# Designing a nanobody against a BrnT family toxin

The target was a BrnT family toxin from Aphanothecaceae.

Target sequence: MQIGYDPQKNQKNIVERGLPFDNVIFLNWEQALIRIDDRKDYGEVRYNAFAIGEDGKAYSVTFTIRGDVVWIISFRRARDKERRLYEQRS

Starting nanobody, numbered sequentially along the chain: QVQLVESGGGLVQAGGSLRLSCAASGFTLSSGLMAWYRQAPGKEREWVAAIFLFVDETKYADSVKGRFTISRDNAKNTVYLQMNSLKPEDTAVYYCYVLSSGSYWGQGTQVTVSA

The predicted pose of the binder on its target:
């Protein structure tokens, strides 16, 4: 998986959350719940993925597709509510 | 490894219909994202429709709502795009996209809608 991102957003995410955007490649994308992020008109299609990491924790990734690159917009731990919804539907 | 093969493109008159197919191998249609994008000459690639395989949910761009329908056949590991009431502005190369264990594009199929 080739990823890209804004380096300043990545640095901020490292400082504030301890989550380098590069770490999204270690998520379980094969089992990810993916939906459109339609909270507003971004001028491009944005997706949100809920996925389990190698540490067994749940994460949320907002991204778009730019050419051959998965462009990371945000990366955070999923909230407990989001994880419970994911687990309940399986 | 994932391979995606689009088919079903061609030349059609305005008001006509086409059905595109995207056959996948190396990927099981049970989870992830499968989407259709299109690119007209001189324009950026634009999103058309998606199926979110785990939740079995579909979404469409406003420009195609009510005319295009995305569906799947798990036995054939294939996603379809039924395109009805075609317009000249639908002319483009249509690409199948999959996000699962990786990010994959098909080679594209040409759709041409004549007046």
């Amino acid at each position: 998986m080739q990823i890209g991102y804004d380096p300043q957003k990545n640095q901020k995410n490292i400082v504030e959350r301890g989550l380098p955007f590069d770490n999204v490649i270690f998520l379980n994308w094969e089992q990810a719940l993916i939906r459109i992020d339609d909270r507003k008109d971004y001028g491009e299609v944005r997706y949100n993925a809920f996925a389990i990491g190698e540490d067994g924790k749940a994460y949320s990734v907002t991204f778009t597709i730019r050419g051959d690159v998965v462009w990371i917009i945000s990366f955070r731990r999923a909230r407990d509510k989001e994880r419970r919804l994911y687990e309940q539907r399986s | 490894q994932v391979q995606l093969v689009e088919s079903g493109g061609g030349l059609v008159q305005a008001g006509g219909s086409l059905r595109l197919s995207c056959a996948a191998s190396g990927f099981t249609l049970s989870s992830g994202l499968m989407a259709w994008y299109r690119q007209a000459p001189g324009k950026e690639r634009e999103w058309v429709a998606a199926i979110f395989l785990f939740v079995d949910e579909t979404k469409y761009a406003d420009s195609v709502k009510g005319r295009f329908t995305i569906s799947r056949d798990n036995a054939k590991n294939t996603v379809y795009l039924q395109m009805n009431s075609l317009k000249p502005e639908d002319t483009a190369v249509y690409y199948c996209y999959v996000l699962s264990s990786g990010s994959y594009w098909g080679q594209g199929t040409q759709v041409t809608v004549s007046a």

All structures and binding effects described here were predicted by computation, and none was measured.

## 1. Y97R

The first variant carried Y97R in the binder's CDR3, where Tyr97 had packed against target Ile65. The mutation was predicted to be severely damaging, and the starting design remained the running best. No reliable binding mode emerged. Arginine probably made a poor partner for isoleucine, offering a flexible, charged chain in place of an aromatic ring.

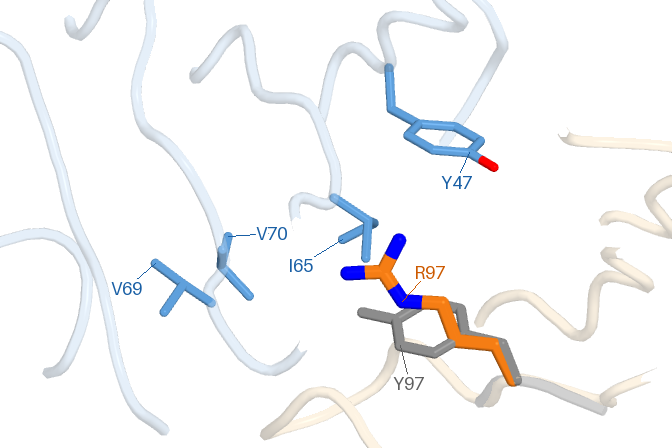
Y97R overlaid on the earlier pose near target Tyr47, Ile65 and Val70, with the old side chain gray, the new one orange and target residues blue. Each close-up shows one of several predicted models, with close polar atoms joined by dashes; the discussion ignores those that don't recur across predictions.

## 2. L33H, F54Y and S101T

Three binder residues changed together. Leu33 in CDR1 had rested on target Ile34 and Tyr47, Phe54 in CDR2 on target Tyr86 and Arg89, and Ser101 in CDR3 had grazed target Trp29 and Glu30. This variant was expected to reduce affinity sharply and was discarded. It could not be placed with confidence. A polar histidine may have disturbed the hydrophobic packing at position 33, but no mutation was isolated.

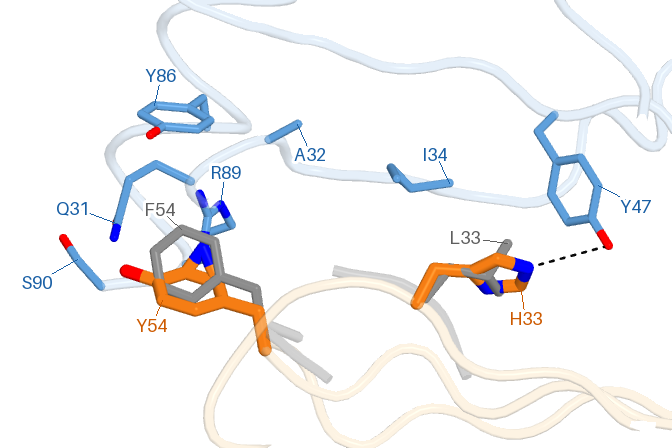
F54Y and L33H with target Ile34, Tyr47, Tyr86 and Arg89.

## 3. M34L, F54Y and V55I

Binder Met34 in CDR1 had made no lasting target contact, while in CDR2 Phe54 had lain against target Tyr86 and Arg89, and Val55 against target Leu33. Together the mutations were predicted to be advantageous, and the variant became the running best.

Binder Tyr54 packed on target Leu33 and Arg89 and hydrogen-bonded to the backbone of Arg89 and Ser90. Binder Ile55 met target Arg35, Leu34 stayed out of contact, and framework Trp105 lost its packing on target Ile65. The added hydroxyl and the larger aliphatic side chain may both have helped, although their contributions could not be separated.

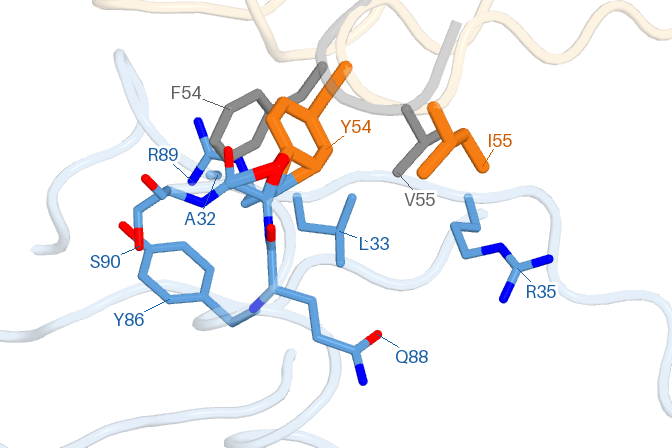
F54Y and V55I with target Leu33, Arg35, Arg89 and Ser90.

## 4. Y97L

Leucine replaced binder Tyr97, the partner of target Ile65. A large reduction in affinity was expected, so tyrosine was retained. The model found no dependable arrangement of the two proteins. Since leucine is nonpolar, the result suggested that hydrophobicity alone was insufficient and that the size or shape of tyrosine mattered.

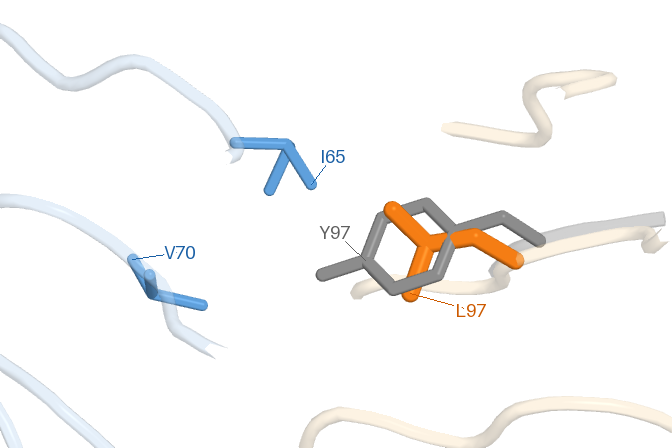
Y97L beside target Ile65 and Val70.

## 5. G32P, F52L and Y97K

Binder Gly32 in CDR1 had formed a backbone-to-backbone hydrogen bond with target Ala32. Phe52 in CDR2 had covered target Ile34, Arg35, Ile36 and Tyr47, and Tyr97 had touched target Ile65. The combination was predicted to be highly damaging and was not kept.

No convincing complex was obtained, and each mutation was a plausible cause. Proline restricts the backbone and lacks an amide hydrogen, leucine covers less surface than phenylalanine, and lysine would bring charge to a nonpolar contact.

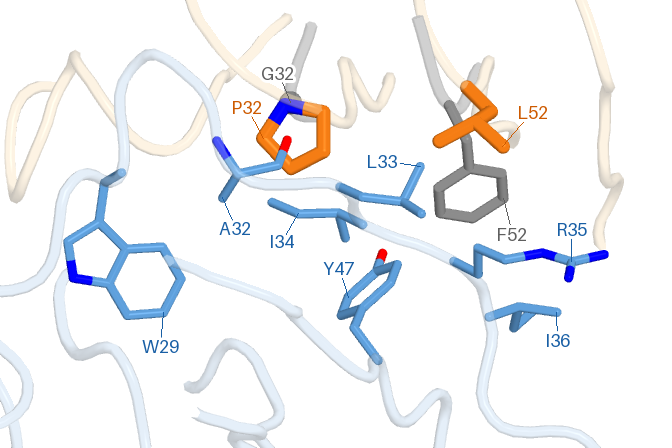
F52L and G32P overlaid on the earlier pose, with target Ala32, Ile34, Arg35, Ile36 and Tyr47.

## 6. A35Y, Y54W and K59S

Binder Ala35 in CDR1 had only brushed target Tyr47. Tyr54 had packed on target Leu33 and Arg89 with hydrogen bonds to the nearby backbone, and Lys59 in CDR2 had lain on target Ile36 while forming a salt bridge with Asp38. Affinity was expected to fall steeply, and the running best was unchanged.

The binding mode was left unresolved. Two larger side chains may have crowded the interface, and serine could not supply the charge of lysine.

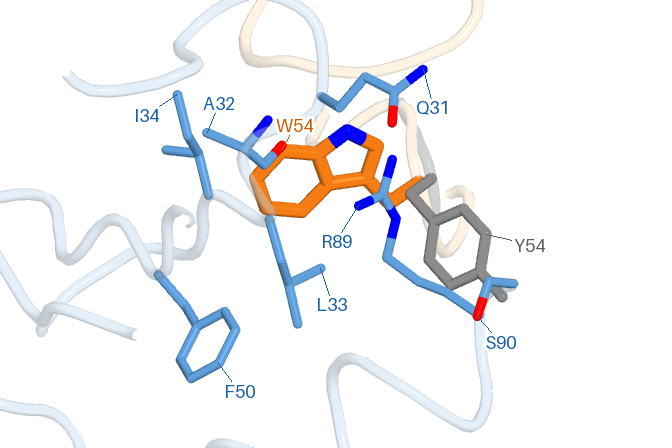
Y54W overlaid on the earlier pose near target Leu33, Arg89 and Ser90.

## 7. L99S

Leu99 in the binder's CDR3 had nestled against target Trp29, Ile34 and Phe63. Its replacement by serine was predicted to be very damaging and was rejected. The variant had no trustworthy bound structure, probably because a small polar residue left this hydrophobic patch unfilled.

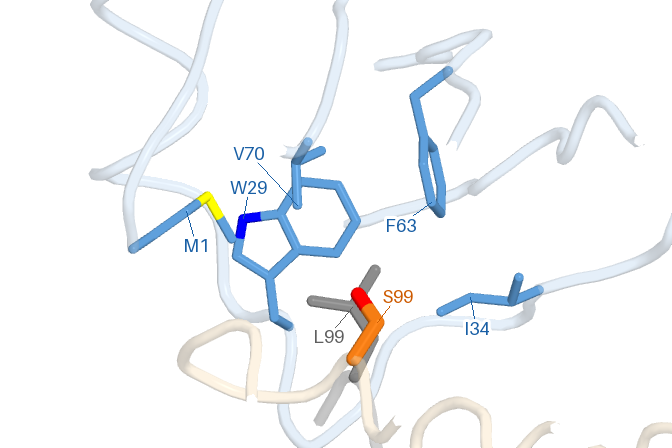
L99S with target Trp29, Ile34 and Phe63.

## 8. G32A and Y54L

Binder Gly32 had hydrogen-bonded to the backbone of target Ala32, while Tyr54 had packed on target Leu33 and Arg89 and bonded to the backbone of Arg89 and Ser90. The pair of mutations was expected to enhance affinity, and both entered the running best.

Binder Ala32 now packed on target Ile34, Leu54 on target Gln31 and Ala32, and Ile55 gained target Leu33. Binder Leu33 lost its contact with target Ile34, and Lys59 lost its salt bridge. The hydrogen bonds of Tyr54 thus appeared dispensable, perhaps because a compact nonpolar side chain fitted more easily.

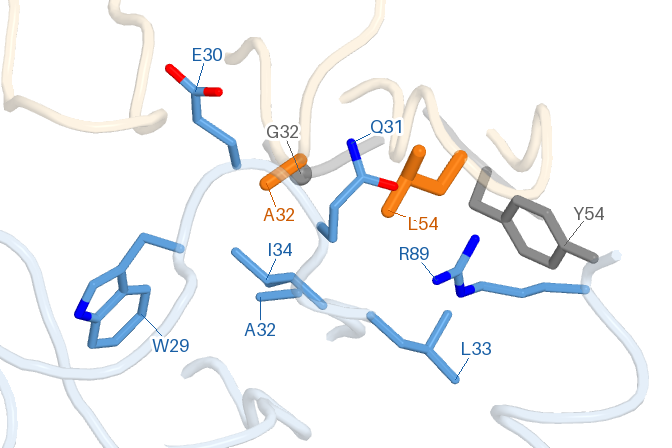
Y54L and G32A with target Gln31, Ala32, Ile34 and Arg89.

## 9. A35F

This variant put phenylalanine at binder position 35, where alanine had lightly touched target Tyr47. It was predicted to be strongly damaging, and alanine stayed. As with the variant containing A35Y, no credible complex formed in the model, suggesting that there was too little room for an aromatic ring.

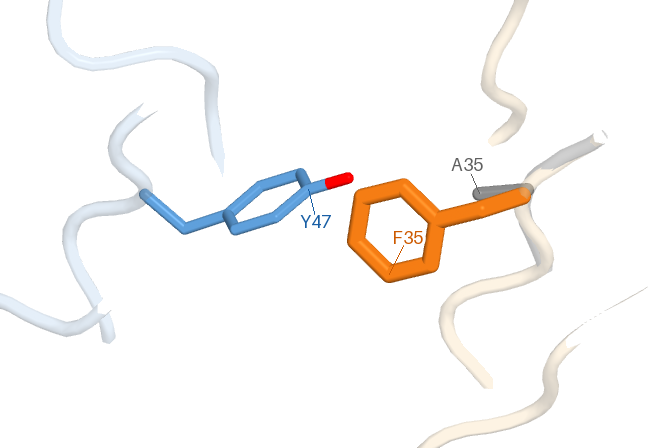
A35F overlaid on the earlier pose beside target Tyr47.

## 10. A32G

Binder Ala32, which had packed on target Ile34, was returned to glycine. The reversion was predicted to be advantageous and gave a new running best.

Gly32 made only glancing contact with target Ala32 and Ile34, but binder Leu33 regained its packing on Ile34. Removing the methyl group may have let the loop settle more closely. This variant differed from variant 3 only by Y54L, so the predicted gain over that design could be assigned to leucine.

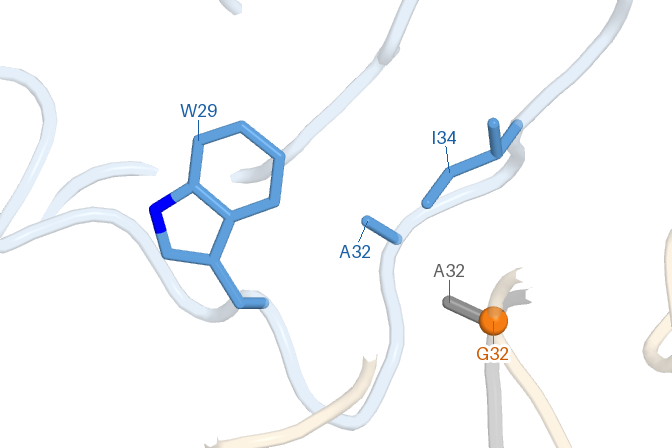
A32G with target Trp29, Ala32 and Ile34.

## 11. L34M, L54F and G102S

In the running best, binder Leu54 lay against target Leu33 and Arg89, whereas Leu34 and the CDR3 residue Gly102 had no persistent target contacts. These mutations were expected to reduce affinity greatly, and none was adopted.

Binder Phe54 kept the same partners, Met34 remained out of contact, and Ser102 just reached target Met1. The contacts did not explain the loss; altered internal packing or loop shape was one possibility.

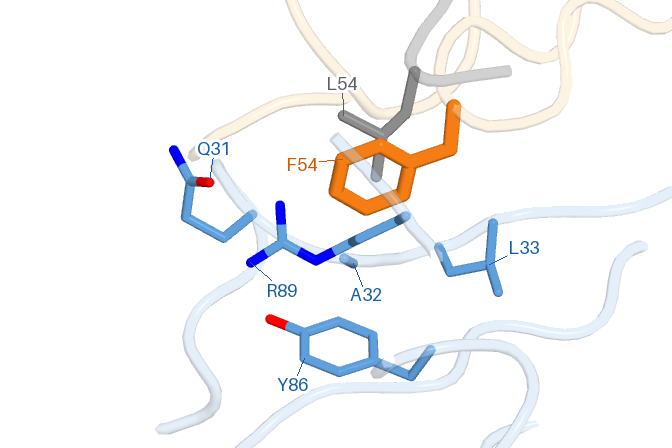
L54F with target Leu33, Tyr86 and Arg89.

## 12. Y97L

Y97L was tested in the updated running best, where binder Tyr97 still packed on target Ile65. Once more it was predicted to be severely damaging and was set aside.

This time a complex was modelled, with Leu97 on target Ile65. Binder Tyr37 also reached Ile65, Arg45 formed a salt bridge with target Asp68, and Leu99 met target Met1. However, binder Trp105 lost its hydrogen bond to the backbone of target Gly67. The smaller side chain may have let the interface shift into a less favorable arrangement.

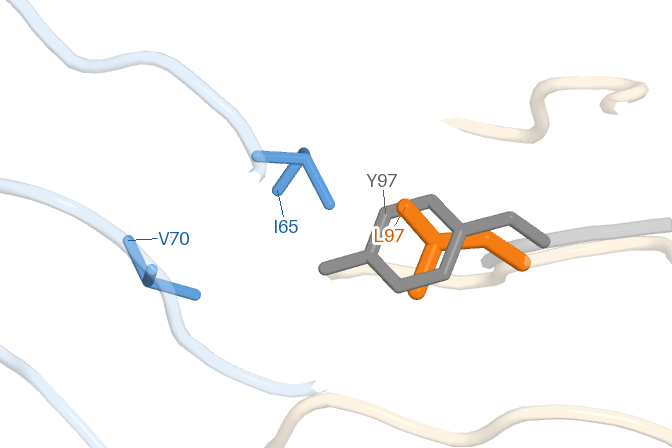
Y97L in the updated design, with target Ile65 and Val70.

## 13. E57W

Glu57 in the binder's CDR2 had formed a salt bridge with target Arg35. Substituting tryptophan was expected to reduce affinity markedly, so glutamate was kept. Trp57 packed on Arg35, and binder Trp105 regained target Ile65. An aromatic ring can stack against arginine, but here that apparently could not replace the charge pairing.

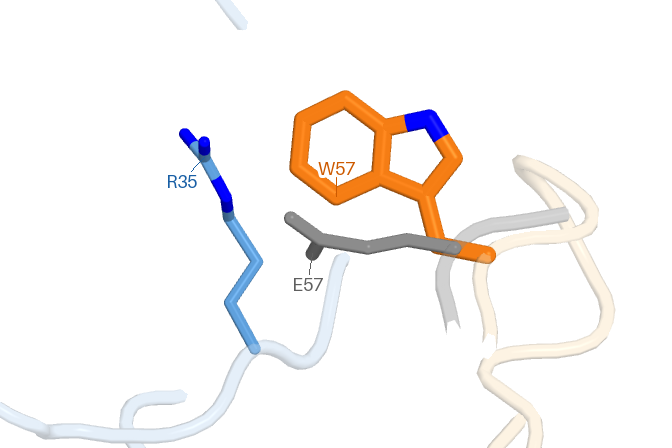
E57W beside target Arg35.

## 14. L33F, F52N and S100N

Binder Leu33 had packed on target Ile34 and Tyr47, and Phe52 on both of these as well as Arg35 and Ile36. Ser100 in CDR3 had skimmed target Met1, Trp29 and Glu30. The variant was predicted to be very damaging and was dropped.

Binder Phe33 and Asn100 kept their predecessors' partners, but Asn52 offered only a hydrogen bond to the backbone of target Ile34. Binder Trp47 lost a hydrogen bond to target Tyr47, and Ile55 left target Arg35. Losing the broad packing of Phe52 was the likeliest cause, though it was not tested alone.

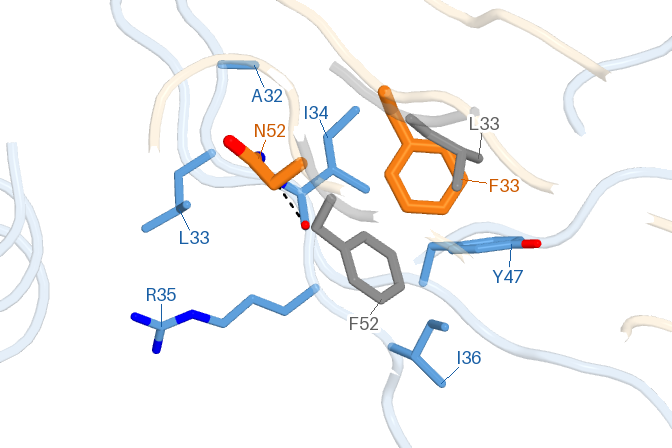
F52N and L33F with target Ile34, Arg35, Ile36 and Tyr47.

## 15. L53S

Serine replaced Leu53, a binder CDR2 residue without stable target contacts. The mutation was expected to reduce affinity and was not carried forward. Ser53 also stayed clear of the target, and binder Trp105 gained packing on target Ile65. Neither observation accounted for the decline, although leucine may have supported the loop's shape.

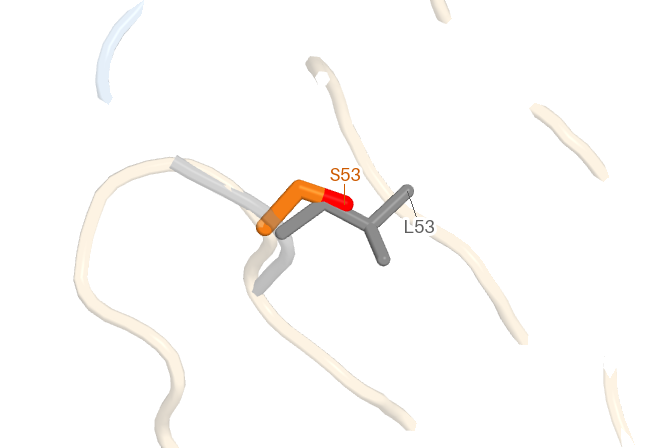
L53S, with no target residue close enough to be drawn.

## 16. Y97Q

Binder Tyr97, on target Ile65, was changed to glutamine. The prediction was again a highly damaging effect, and the running best stood. No well-defined complex resulted. Like the other replacements at this position, glutamine lacked an aromatic ring, which pointed to a need for that broad, rigid surface.

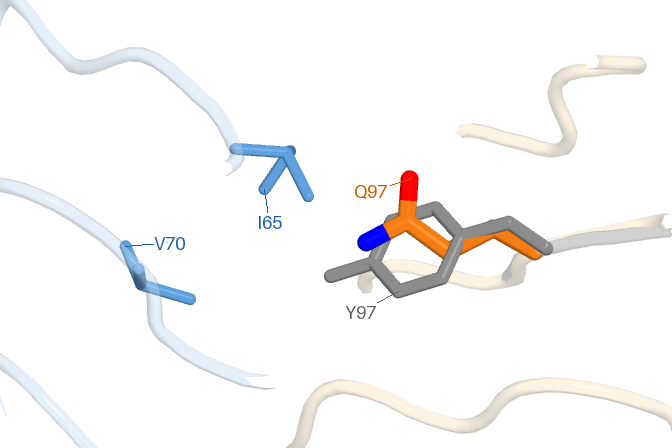
Y97Q beside target Ile65 and Val70.

## 17. L53S and Y97L

This variant combined mutations of binder Leu53, which had no regular target partner, and Tyr97, which packed on target Ile65. It was predicted to be damaging, though less so than Y97L alone, and was rejected.

Ser53 made no lasting contact, while binder Leu97 and Tyr37 both packed on target Ile65. Binder Leu54 gained target Gln31 and Leu99 gained target Met1. Meanwhile, binder Leu33 left target Ile34, Ile55 left target Leu33, and Trp47 lost its hydrogen bond to target Tyr47. These changes suggested a shifted interface but did not reveal why the penalties failed to add up.

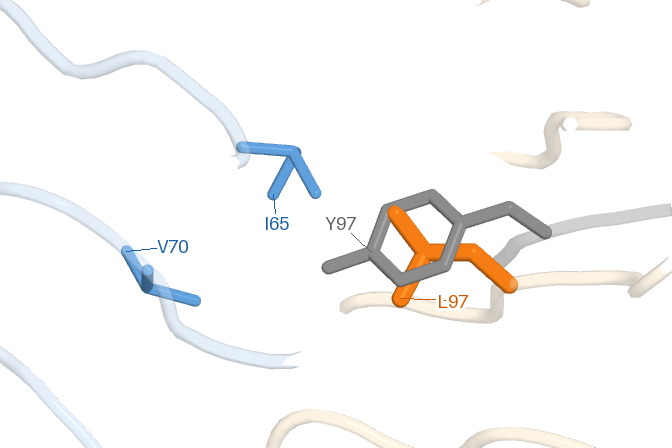
The Y97L mutation of this variant, with target Ile65 and Val70.

## 18. K59G and L99F

Binder Lys59 had packed on target Ile36 and paired with Asp38, and Leu99 had rested on target Trp29 and Phe63. The two mutations were expected to reduce affinity, and neither was retained.

Gly59 lost both interactions, whereas Phe99 spread across target Met1, Trp29, Ile34, Phe63 and Val70. The extra packing may have failed to offset the missing lysine, or the ring may itself have been too bulky.

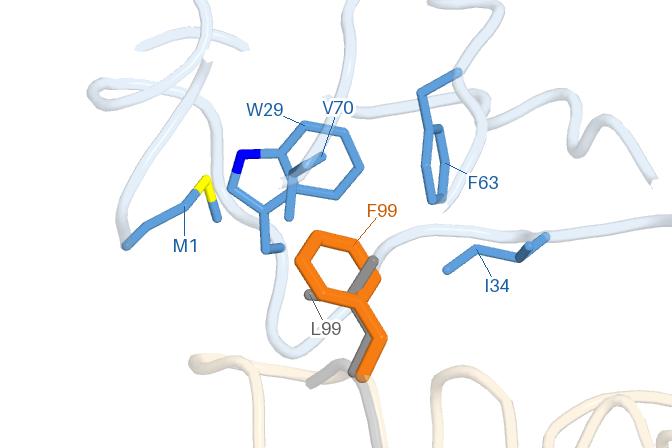
L99F with target Met1, Trp29, Ile34, Phe63 and Val70.

## The resulting design and what the target favors

The best design was variant 10, which differed from the start by M34L, F54L and V55I. It was predicted to bind far better than the starting nanobody, with moderate confidence in the modelled interface.

Final sequence: QVQLVESGGGLVQAGGSLRLSCAASGFTLSSGLLAWYRQAPGKEREWVAAIFLLIDETKYADSVKGRFTISRDNAKNTVYLQMNSLKPEDTAVYYCYVLSSGSYWGQGTQVTVSA

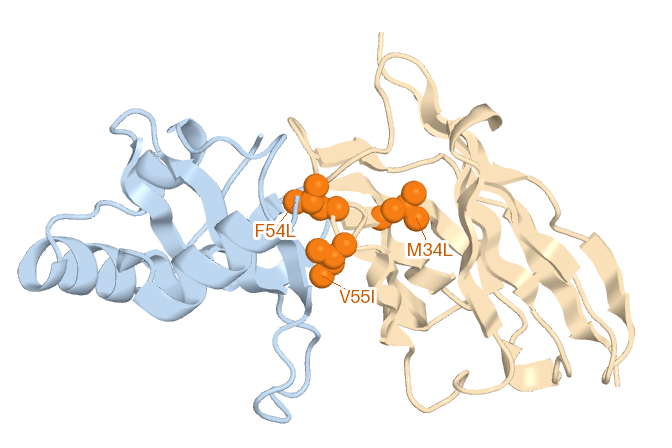
The final complex, with the target pale blue, the binder pale orange and side chains that differ from the start shown as orange spheres.

The predictions favored hydrophobic coverage of the target's strands. Binder Tyr97 on target Ile65 outperformed every replacement tried, and Leu99 on target Trp29 and Phe63 appeared to need nonpolar bulk. Binder Leu33, Trp47 and Phe52 together covered target Ile34, Ile36 and Tyr47, although they were not varied individually. Beside target Leu33 and Arg89, leucine was preferred to tyrosine at binder position 54, with Ile55 packing alongside.

Polar contacts complemented this packing. The predictions favored an acidic residue at binder position 57 opposite target Arg35 and, less certainly, lysine at 59 opposite target Asp38. Binder Ser31 and Trp105 hydrogen-bonded to the backbone of target Glu30 and Gly67, respectively, and Tyr37 to target Tyr47.

Small side chains were favored at binder positions 32 and 35, glycine and alanine respectively, as was keeping Leu53 despite its lack of target contact. The changes to avoid, by these predictions, were aromatic bulk at 35, polar replacements for the hydrophobic anchors, and trading Tyr97 or the Glu57 salt bridge for additional packing.